The site on this target, a cupin fold metalloprotein of the WbuC family from Magnetospirillum gryphiswaldense, poses a problem of mixed chemistry. It is mostly loops, with acidic, basic and nonpolar side chains close together, so a binder must cover the nonpolar patches without stranding charged groups. The starting design was a helical minibinder of 65 residues.

Target sequence: MVPPMKTVTHATLADLAAEAAAAPRRRKNRNLHEHLDDPIQRLLNALEPGTYIRPHRHPDGVWELFTLLSGACSILVFDAQGVVTQRVDLAQDGTLAAEIPAGAWHGVVARRPGTVVIEVKPGPYVPGSFAAWAPEEGSDGAATCLDWLQRAQVGESFGHD

Starting binder: MTFREALRQAVAEDAVDVAEMYKRAGRTPEEIFRDAVMYGVGNADGLLTKEELEAVAEKWLKENP

Predicted complex (target, then binder):
């Protein structure tokens, strides 16, 4: 007897987006994998424009594929000093998916309410590293950094624009 | 409740969500503890310490035998 297929429906997206909108962090994920040792991590991530995901990178070898299911978001890649080296805007009528290369410092912001992405990356799960130049979540600087991430373009860095 | 306190509570609740999911998947209490704490640390951005997340997982496991 095979287990049933896992599905992601429009109702799944709406429900998760509502959870994100109600959450203090303004985001909510849902793992499709059943344990952290899964060699392929797959998760939904509902993001609201008010969510601050501190710029970070994953361990060596961990790429990350982002695919937009609803809304709109932007992915930024930074050098080690926090200068934006790439920006990709995901939108329903534009770029639909982007893969963050392994080892890249990156940030993600939602540009519209109700944004949901599906993420795929190699496992097992290992905590990543936060960028030292970026303020901690919940700190006085976080809101200013989030506002900057929404608009930042290639060649800019936080605090120098 | 302050905004930072609300963020700390949200991190704790995310770890509990993992514990609940993995209990439904038939994981042992030891696996649930380990995975909820490890996930919580990676998700916390320093909002909760590892020790605080261990206390959250221990409390949950005592309440959900």
């Amino acid at each position: 007897m095979v287990p049933p297929m896992k599905t992601v429906t429009h109702a799944t997206l709406a429900d998760l987006a509502a959870e994100a909108a109600a959450a203090p962090r303004r985001r909510k994920n849902r793992n499709l994998h059943e344990h952290l040792d899964d060699p392929i991590q797959r998760l939904l991530n509902a993001l609201e424009p008010g969510t601050y995901i501190r710029p970070h990178r994953h361990p060596d070898g961990v790429w990350e594929l982002f695919t937009l299911l609803s809304g709109a978001c932007s992915i930024l890649v930074f050098d080690a000093q926090g200068v934006v080296t790439q920006r990709v805007d995901l939108a329903q009528d534009g770029t639909l998916a982007a893969e963050i290369p392994a080892g890249a410092w990156h940030g993600v912001v939602a540009r519209r309410p109700g944004t949901v992405v599906i993420e795929v990356k190699p496992g097992p799960y290992v905590p990543g590293s936060f960028a030292a130049w970026a303020p901690e979540e919940g700190s006085d600087g976080a809101a200013t950094c989030l506002d900057w991430l929404q608009r930042a373009q290639v060649g800019e860095s936080f605090g120098h624009d | 409740m302050t905004f930072r306190e609300a963020l700390r509570q949200a991190v704790a609740e995310d770890a509990v969500d993992v514990a609940e999911m993995y209990k439904r998947a038939g994981r042992t209490p030891e696996e649930i503890f380990r995975d909820a704490v490890m996930y919580g640390v990676g998700n916390a951005d320093g909002l909760l310490t590892k020790e605080e997340l261990e206390a959250v997982a221990e409390k949950w496991l005592k309440e959900n035998p």

All structures and binding outcomes here came from computation, and none from experiment. Each round altered the parent, meaning the best design up to that point. Substitutions always refer to the binder.

## Round 1: positions 10 and 14

A to F at position 10 came with D to N at position 14, both in the first helix. A10 had rested against target P24 and R25, and D14 had formed salt bridges with target R25 and K28. Predicted binding fell far below the parent's, and no reliable pose emerged. Crowding by the ring or loss of the charge could have been responsible.

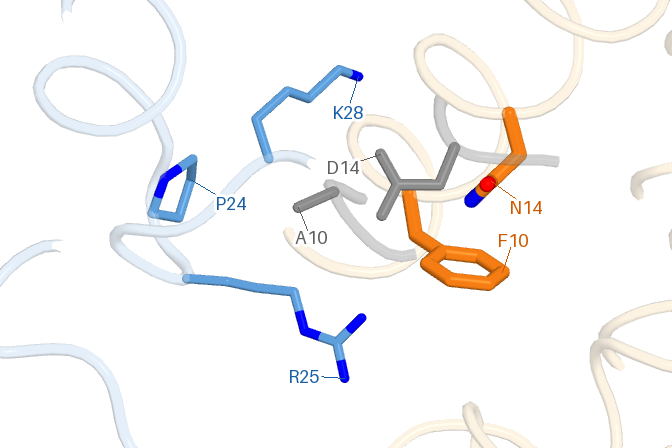
A to F at 10 and D to N at 14, laid onto the parent's pose near target P24, R25 and K28, with old side chains gray, new ones orange and target residues blue. In every panel, a dashed line is a polar contact in that particular model; a bond that most other predictions lack is treated as absent in the text.

## Round 2: positions 10 and 45

A to N at position 10 accompanied D to T at loop position 45. A10 had touched target P24 and R25. D45 had bridged to target R54, touched F130 and hydrogen-bonded to the backbone of E137, close to that residue's own negative charge. The predicted effect was neutral, and the parent stayed. N10 kept its packing and bonded to the R25 backbone, while T45 touched F130 and bonded to E137. These hydrogen bonds may have offset the lost salt bridge.

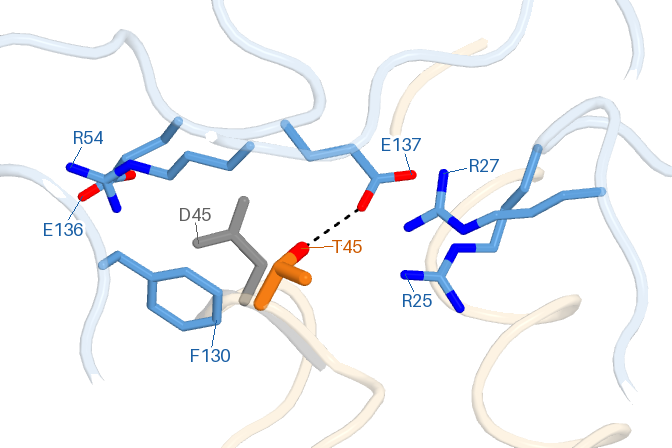
D to T at 45, near target R54, F130 and E137.

## Round 3: position 17

D to W at position 17 replaced a first-helix acid paired with target K28. Modelled recognition of the target was much poorer. W17 lay against target N31, which apparently could not make up for the lost charge pair.

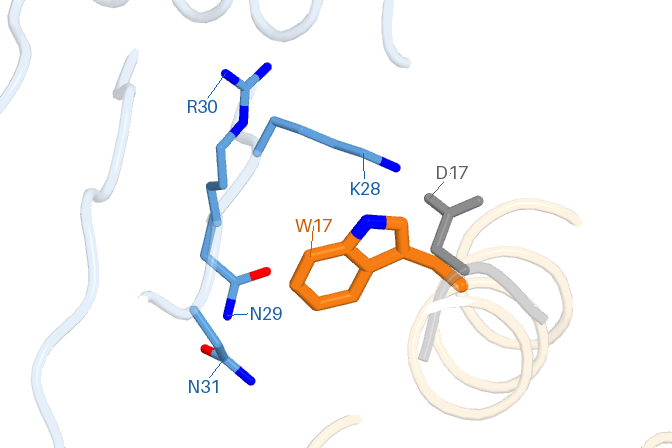
D to W at 17, near target K28, N29 and N31.

## Round 4: position 47

L to R at position 47 changed a loop residue that had leaned on target E137. Predicted binding dropped sharply, and the binder could not be placed with confidence. An opposite charge beside E137 was evidently insufficient, perhaps because target R25 was also nearby.

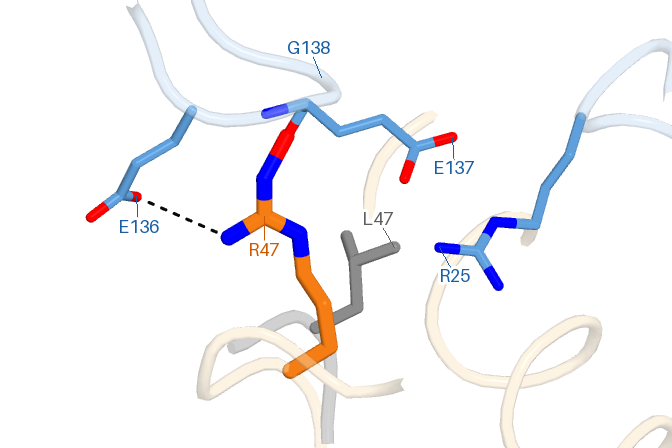
L to R at 47, near target R25, E136 and E137.

## Round 5: positions 35 and 39

The second helix received D to T at position 35 and Y to T at position 39. Both old residues had touched target L36, and Y39 had hydrogen-bonded to target N29. Per the model, binding moved downward. Both threonines touched L36, T39 also reached target Y125, and binder M21 met target N31, but the N29 bond was gone. Losing the ring's broad surface was a plausible cause, though the substitutions were not separated.

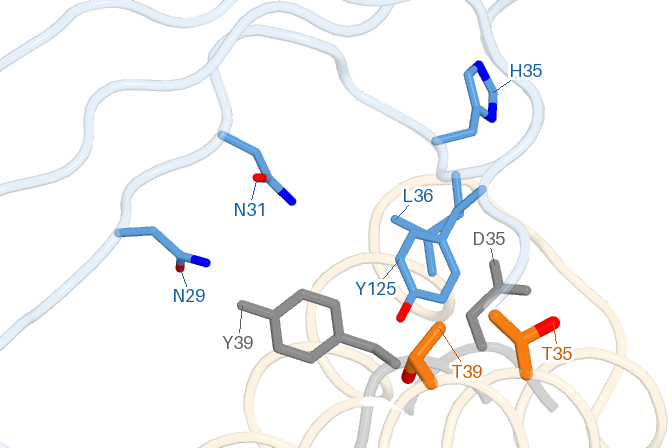
Y to T at 39 and D to T at 35, near target N29, L36 and Y125.

## Round 6: position 11

V to W at position 11 enlarged a first-helix side chain that had sat against target R25. The prediction placed it far below the parent, without a dependable pose. The indole may have been too large for the space beside R25.

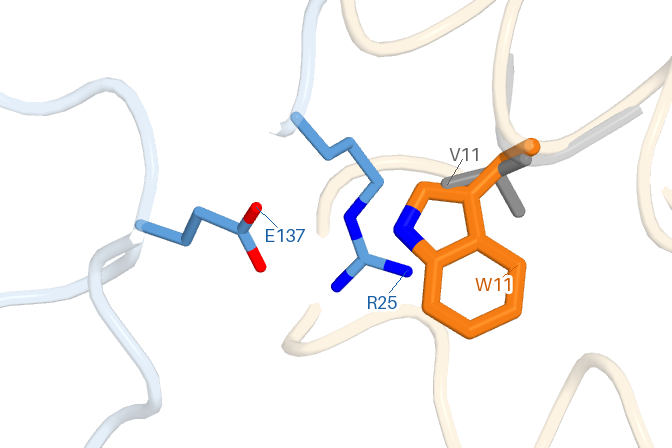
V to W at 11, near target R25 and E137.

## Round 7: positions 6 and 45

A to N at position 6 was paired with D to A at position 45. A6 had touched target P24, and D45 had engaged target R54, F130 and E137. The computed binding outlook was negative. N6 still touched P24, whereas A45 retained only F130. Unlike threonine, alanine offered no side-chain hydrogen bond in place of the salt bridge, although N6 may have shared the blame.

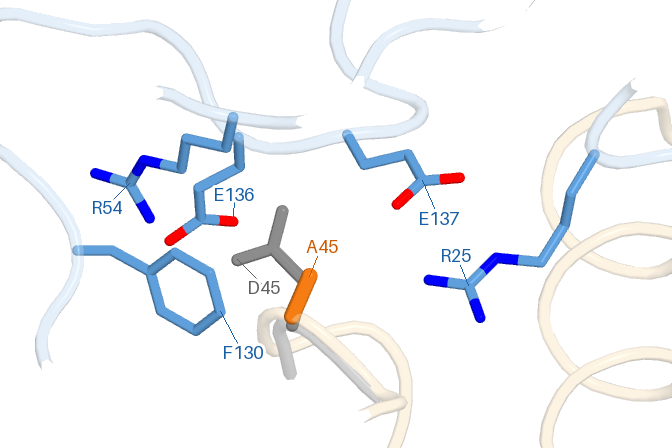
D to A at 45, near target R54, F130 and E137.

## Round 8: position 45

D to M at position 45 replaced the same acid, the partner of target R54 and E137, this time alone. Predicted recognition was far weaker. M45 spread across target I53, R54, H56 and F130 but made no polar bonds, suggesting that short polar groups suited this spot better than added nonpolar surface.

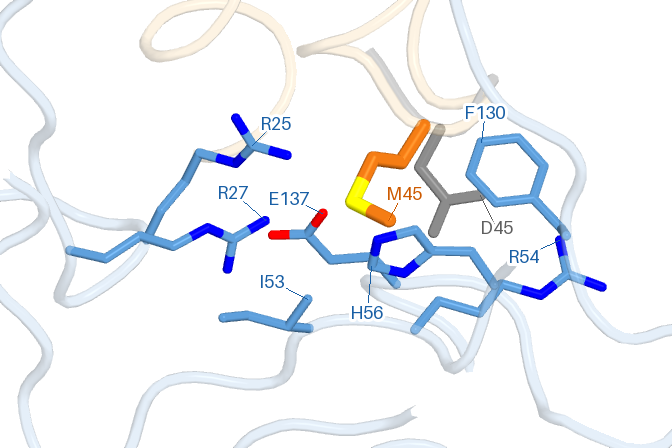
D to M at 45, near target I53, R54, H56 and F130.

## Round 9: position 47

L to H at position 47 changed the leucine lying against target E137. Modelled binding declined. H47 hydrogen-bonded to E137, but binder D45 lost its packing against target R54 and E137. Together with the arginine result, this suggested that leucine helped seat the loop in a way these polar replacements did not.

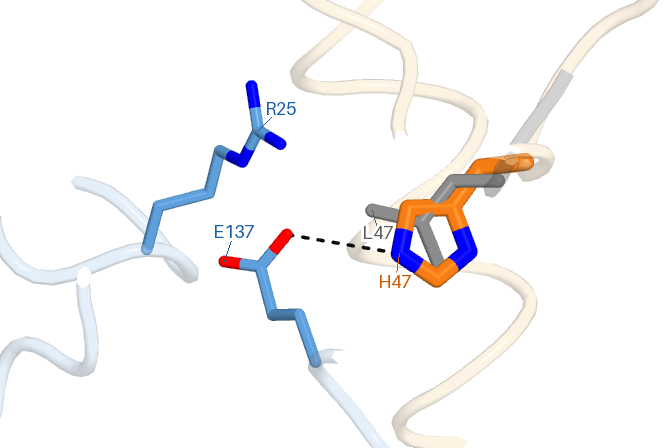
L to H at 47, near target R25 and E137.

## Round 10: positions 33 and 55

F to Y at position 33, in the second helix, came with A to K at position 55, in the third. Neither old residue had consistently touched the target. Predicted binding moved upward, and this variant became the parent. The new residues also stayed off the interface, yet binder M21 met target N31, and binder Y22 hydrogen-bonded to N31 and the target H33 backbone. The effect was presumably indirect and could not be assigned to either substitution.

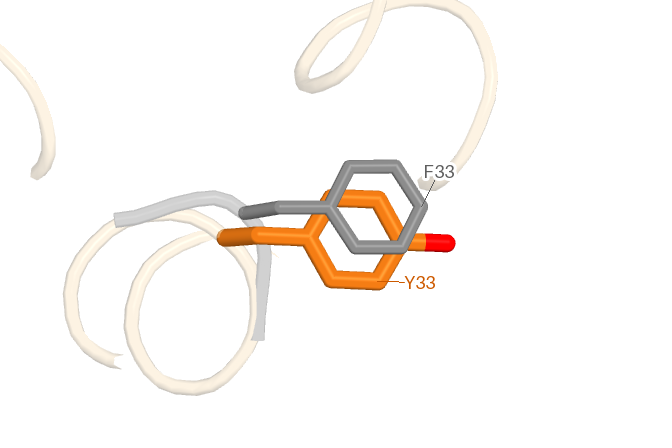
F to Y at 33, with no target residue close enough to be drawn.

## Round 11: position 3

F to K at position 3 replaced a first-helix ring that had only grazed target P24. The model placed the variant above the parent, and it was carried forward. K3 made no lasting contact. Binder Y22 left target N31, H33 and E34 to hydrogen-bond with H35 and the L36 backbone, and binder Y39 gained packing on L36. Lysine may have suited an exposed position, but the contacts did not explain these distant shifts.

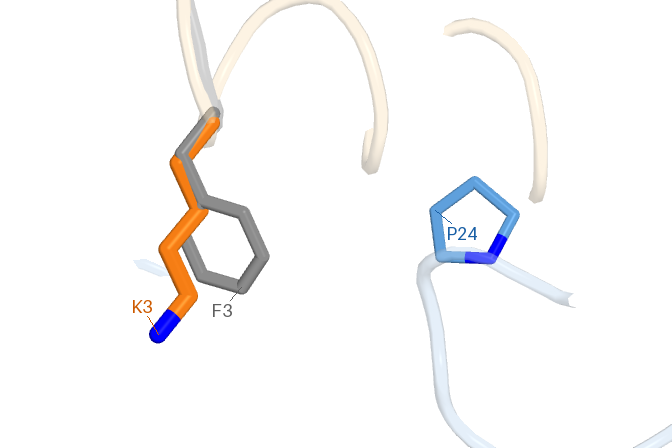
F to K at 3, near target P24.

## Round 12: positions 17 and 31

D to N at position 17 and E to Q at position 31 neutralized two acids. D17 had paired with target K28, while E31, in the second helix, had brushed target H35. The predicted effect was unfavorable. N17 scarcely reached K28, and Q31 had no regular partner. Binder R27 gained a salt bridge to target D37, but binder D14 lost K28, and binder V11 and M21 lost target R25 and N31, respectively. Weakened pairing with K28 fitted the tryptophan result, although Q31 may also have contributed.

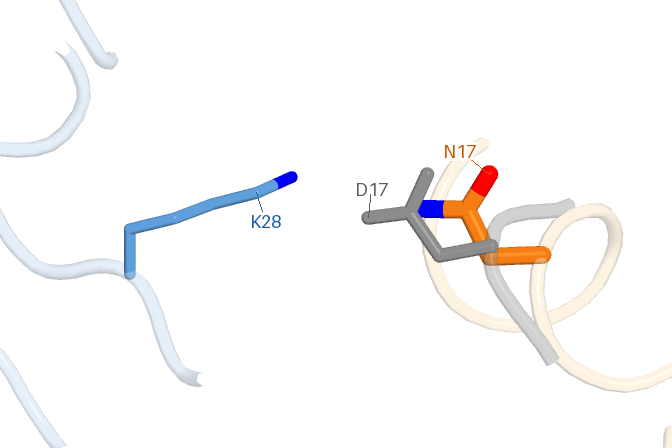
D to N at 17, near target K28.

## Round 13: positions 34 and 45

R to K at position 34 accompanied D to I at position 45. R34, in the second helix, had skimmed target H35, while D45 had engaged target R54, F130, E136 and E137. Computed recognition was far poorer, with no trustworthy pose. Isoleucine was the likelier cause, given the other nonpolar residues tried at 45, but K34 was not tested alone.

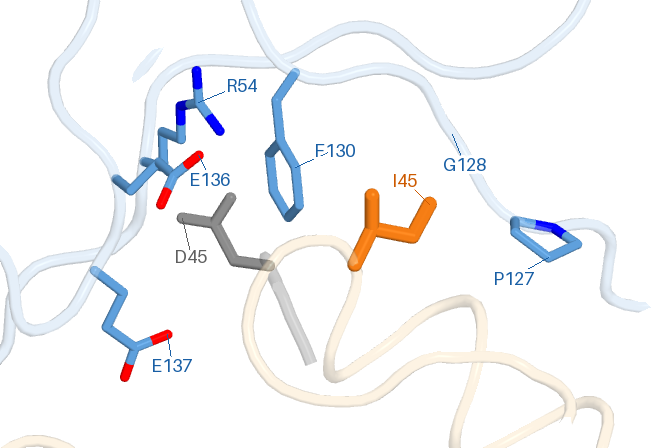
D to I at 45, near target R54, F130 and E137.

## Round 14: position 31

E to N at position 31 shortened and neutralized the acid that had lightly touched target H35. Predicted binding dropped. The asparagine made no persistent contact, and binder Y22 lost its hydrogen bond to H35. Both variants lacking this acid fared worse, hinting that its charge mattered more than its slight contact implied.

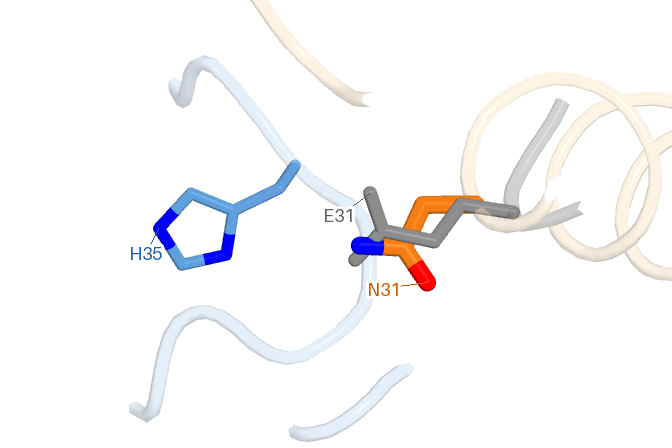
E to N at 31, near target H35.

## Round 15: positions 38 and 39

M to F at position 38 came with Y to F at position 39. M38 had covered target Y125 and P127, and Y39 had touched target L36 and Y125 while bonding to N29. Per the model, binding moved neither up nor down, and the parent was retained. F38 kept both partners, and F39 kept only Y125. The tyrosine hydroxyl therefore seemed dispensable, unless F38 compensated.

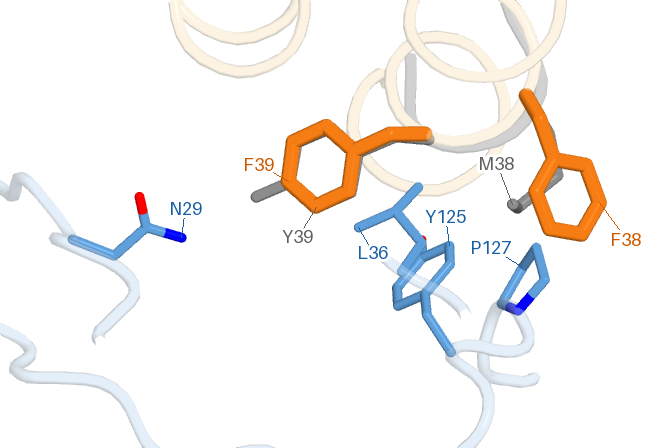
Y to F at 39 and M to F at 38, near target N29, L36, Y125 and P127.

## Round 16: position 39

Y to M at position 39 removed the ring that had met target N29, L36 and Y125. The prediction put it below the parent. M39 touched only L36, and binder Y22 traded its bonds to target H35 and L36 for one to N31. Alongside the threonine and phenylalanine results, this pointed to a preference for an aromatic ring.

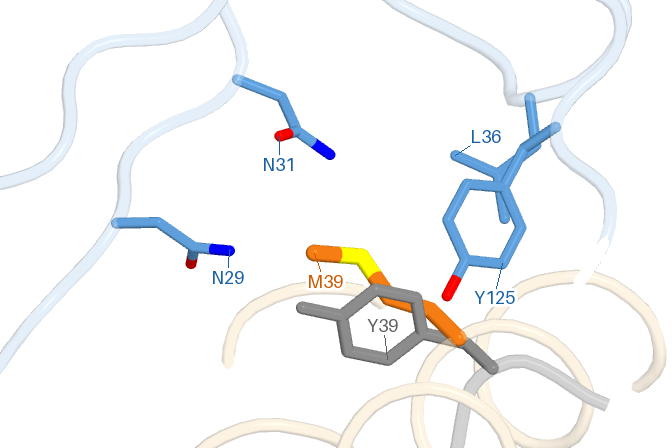
Y to M at 39, near target N29, L36 and Y125.

## Round 17: position 22

Y to E at position 22 replaced a first-helix ring that had lain against target H35 and L36, bonding to H35 and the L36 backbone. The modelled binding outlook was positive, and the variant became the parent. E22 kept the H35 packing and the backbone bond. Binder V18 now reached L36, and binder M21 reached target H33 and H35, so the slimmer side chain probably let the helix settle closer.

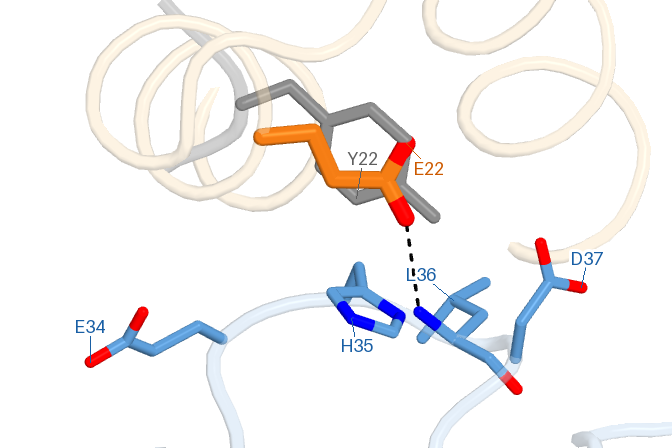
Y to E at 22, near target E34, H35, L36 and D37.

## What the predictions favored

The best design carried F to K at position 3, Y to E at 22, F to Y at 33 and A to K at 55. Its predicted binding was far better than the starting design's, with a confidently modelled interface.

Final binder: MTKREALRQAVAEDAVDVAEMEKRAGRTPEEIYRDAVMYGVGNADGLLTKEELEKVAEKWLKENP

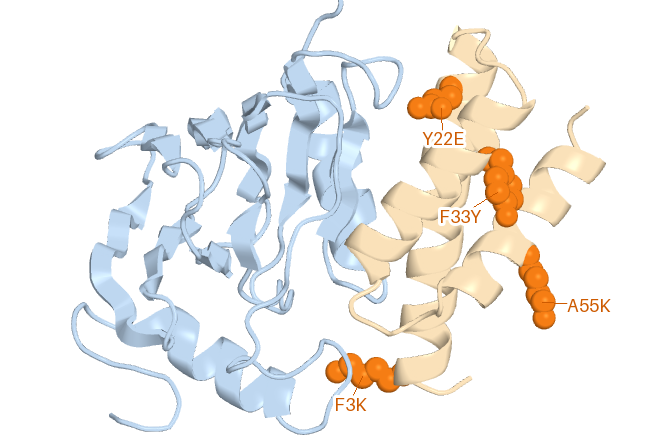
The final complex, with the target pale blue, the binder pale orange and side chains that differ from the start as orange spheres.

The predictions favored keeping acids at binder positions 14 and 17, facing target R25 and K28, and compact residues at 10 and 11. Along target H33 to L36, they preferred glutamate to tyrosine at binder position 22, with binder V18 and M21 supplying packing and E31 retained nearby. Binder R27 and R34 paired with target D37 in the final model.

Toward target Y125, the model favored an aromatic ring at binder position 39 and accepted methionine or, in a paired change, phenylalanine at 38. Near target R54 and E137, it favored a short polar residue at binder position 45, aspartate or possibly threonine, and leucine at 47. The changes it disfavored were bulky rings at 10, 11 and 17, neutralized acids facing K28, nonpolar residues at 45, and arginine or histidine at 47.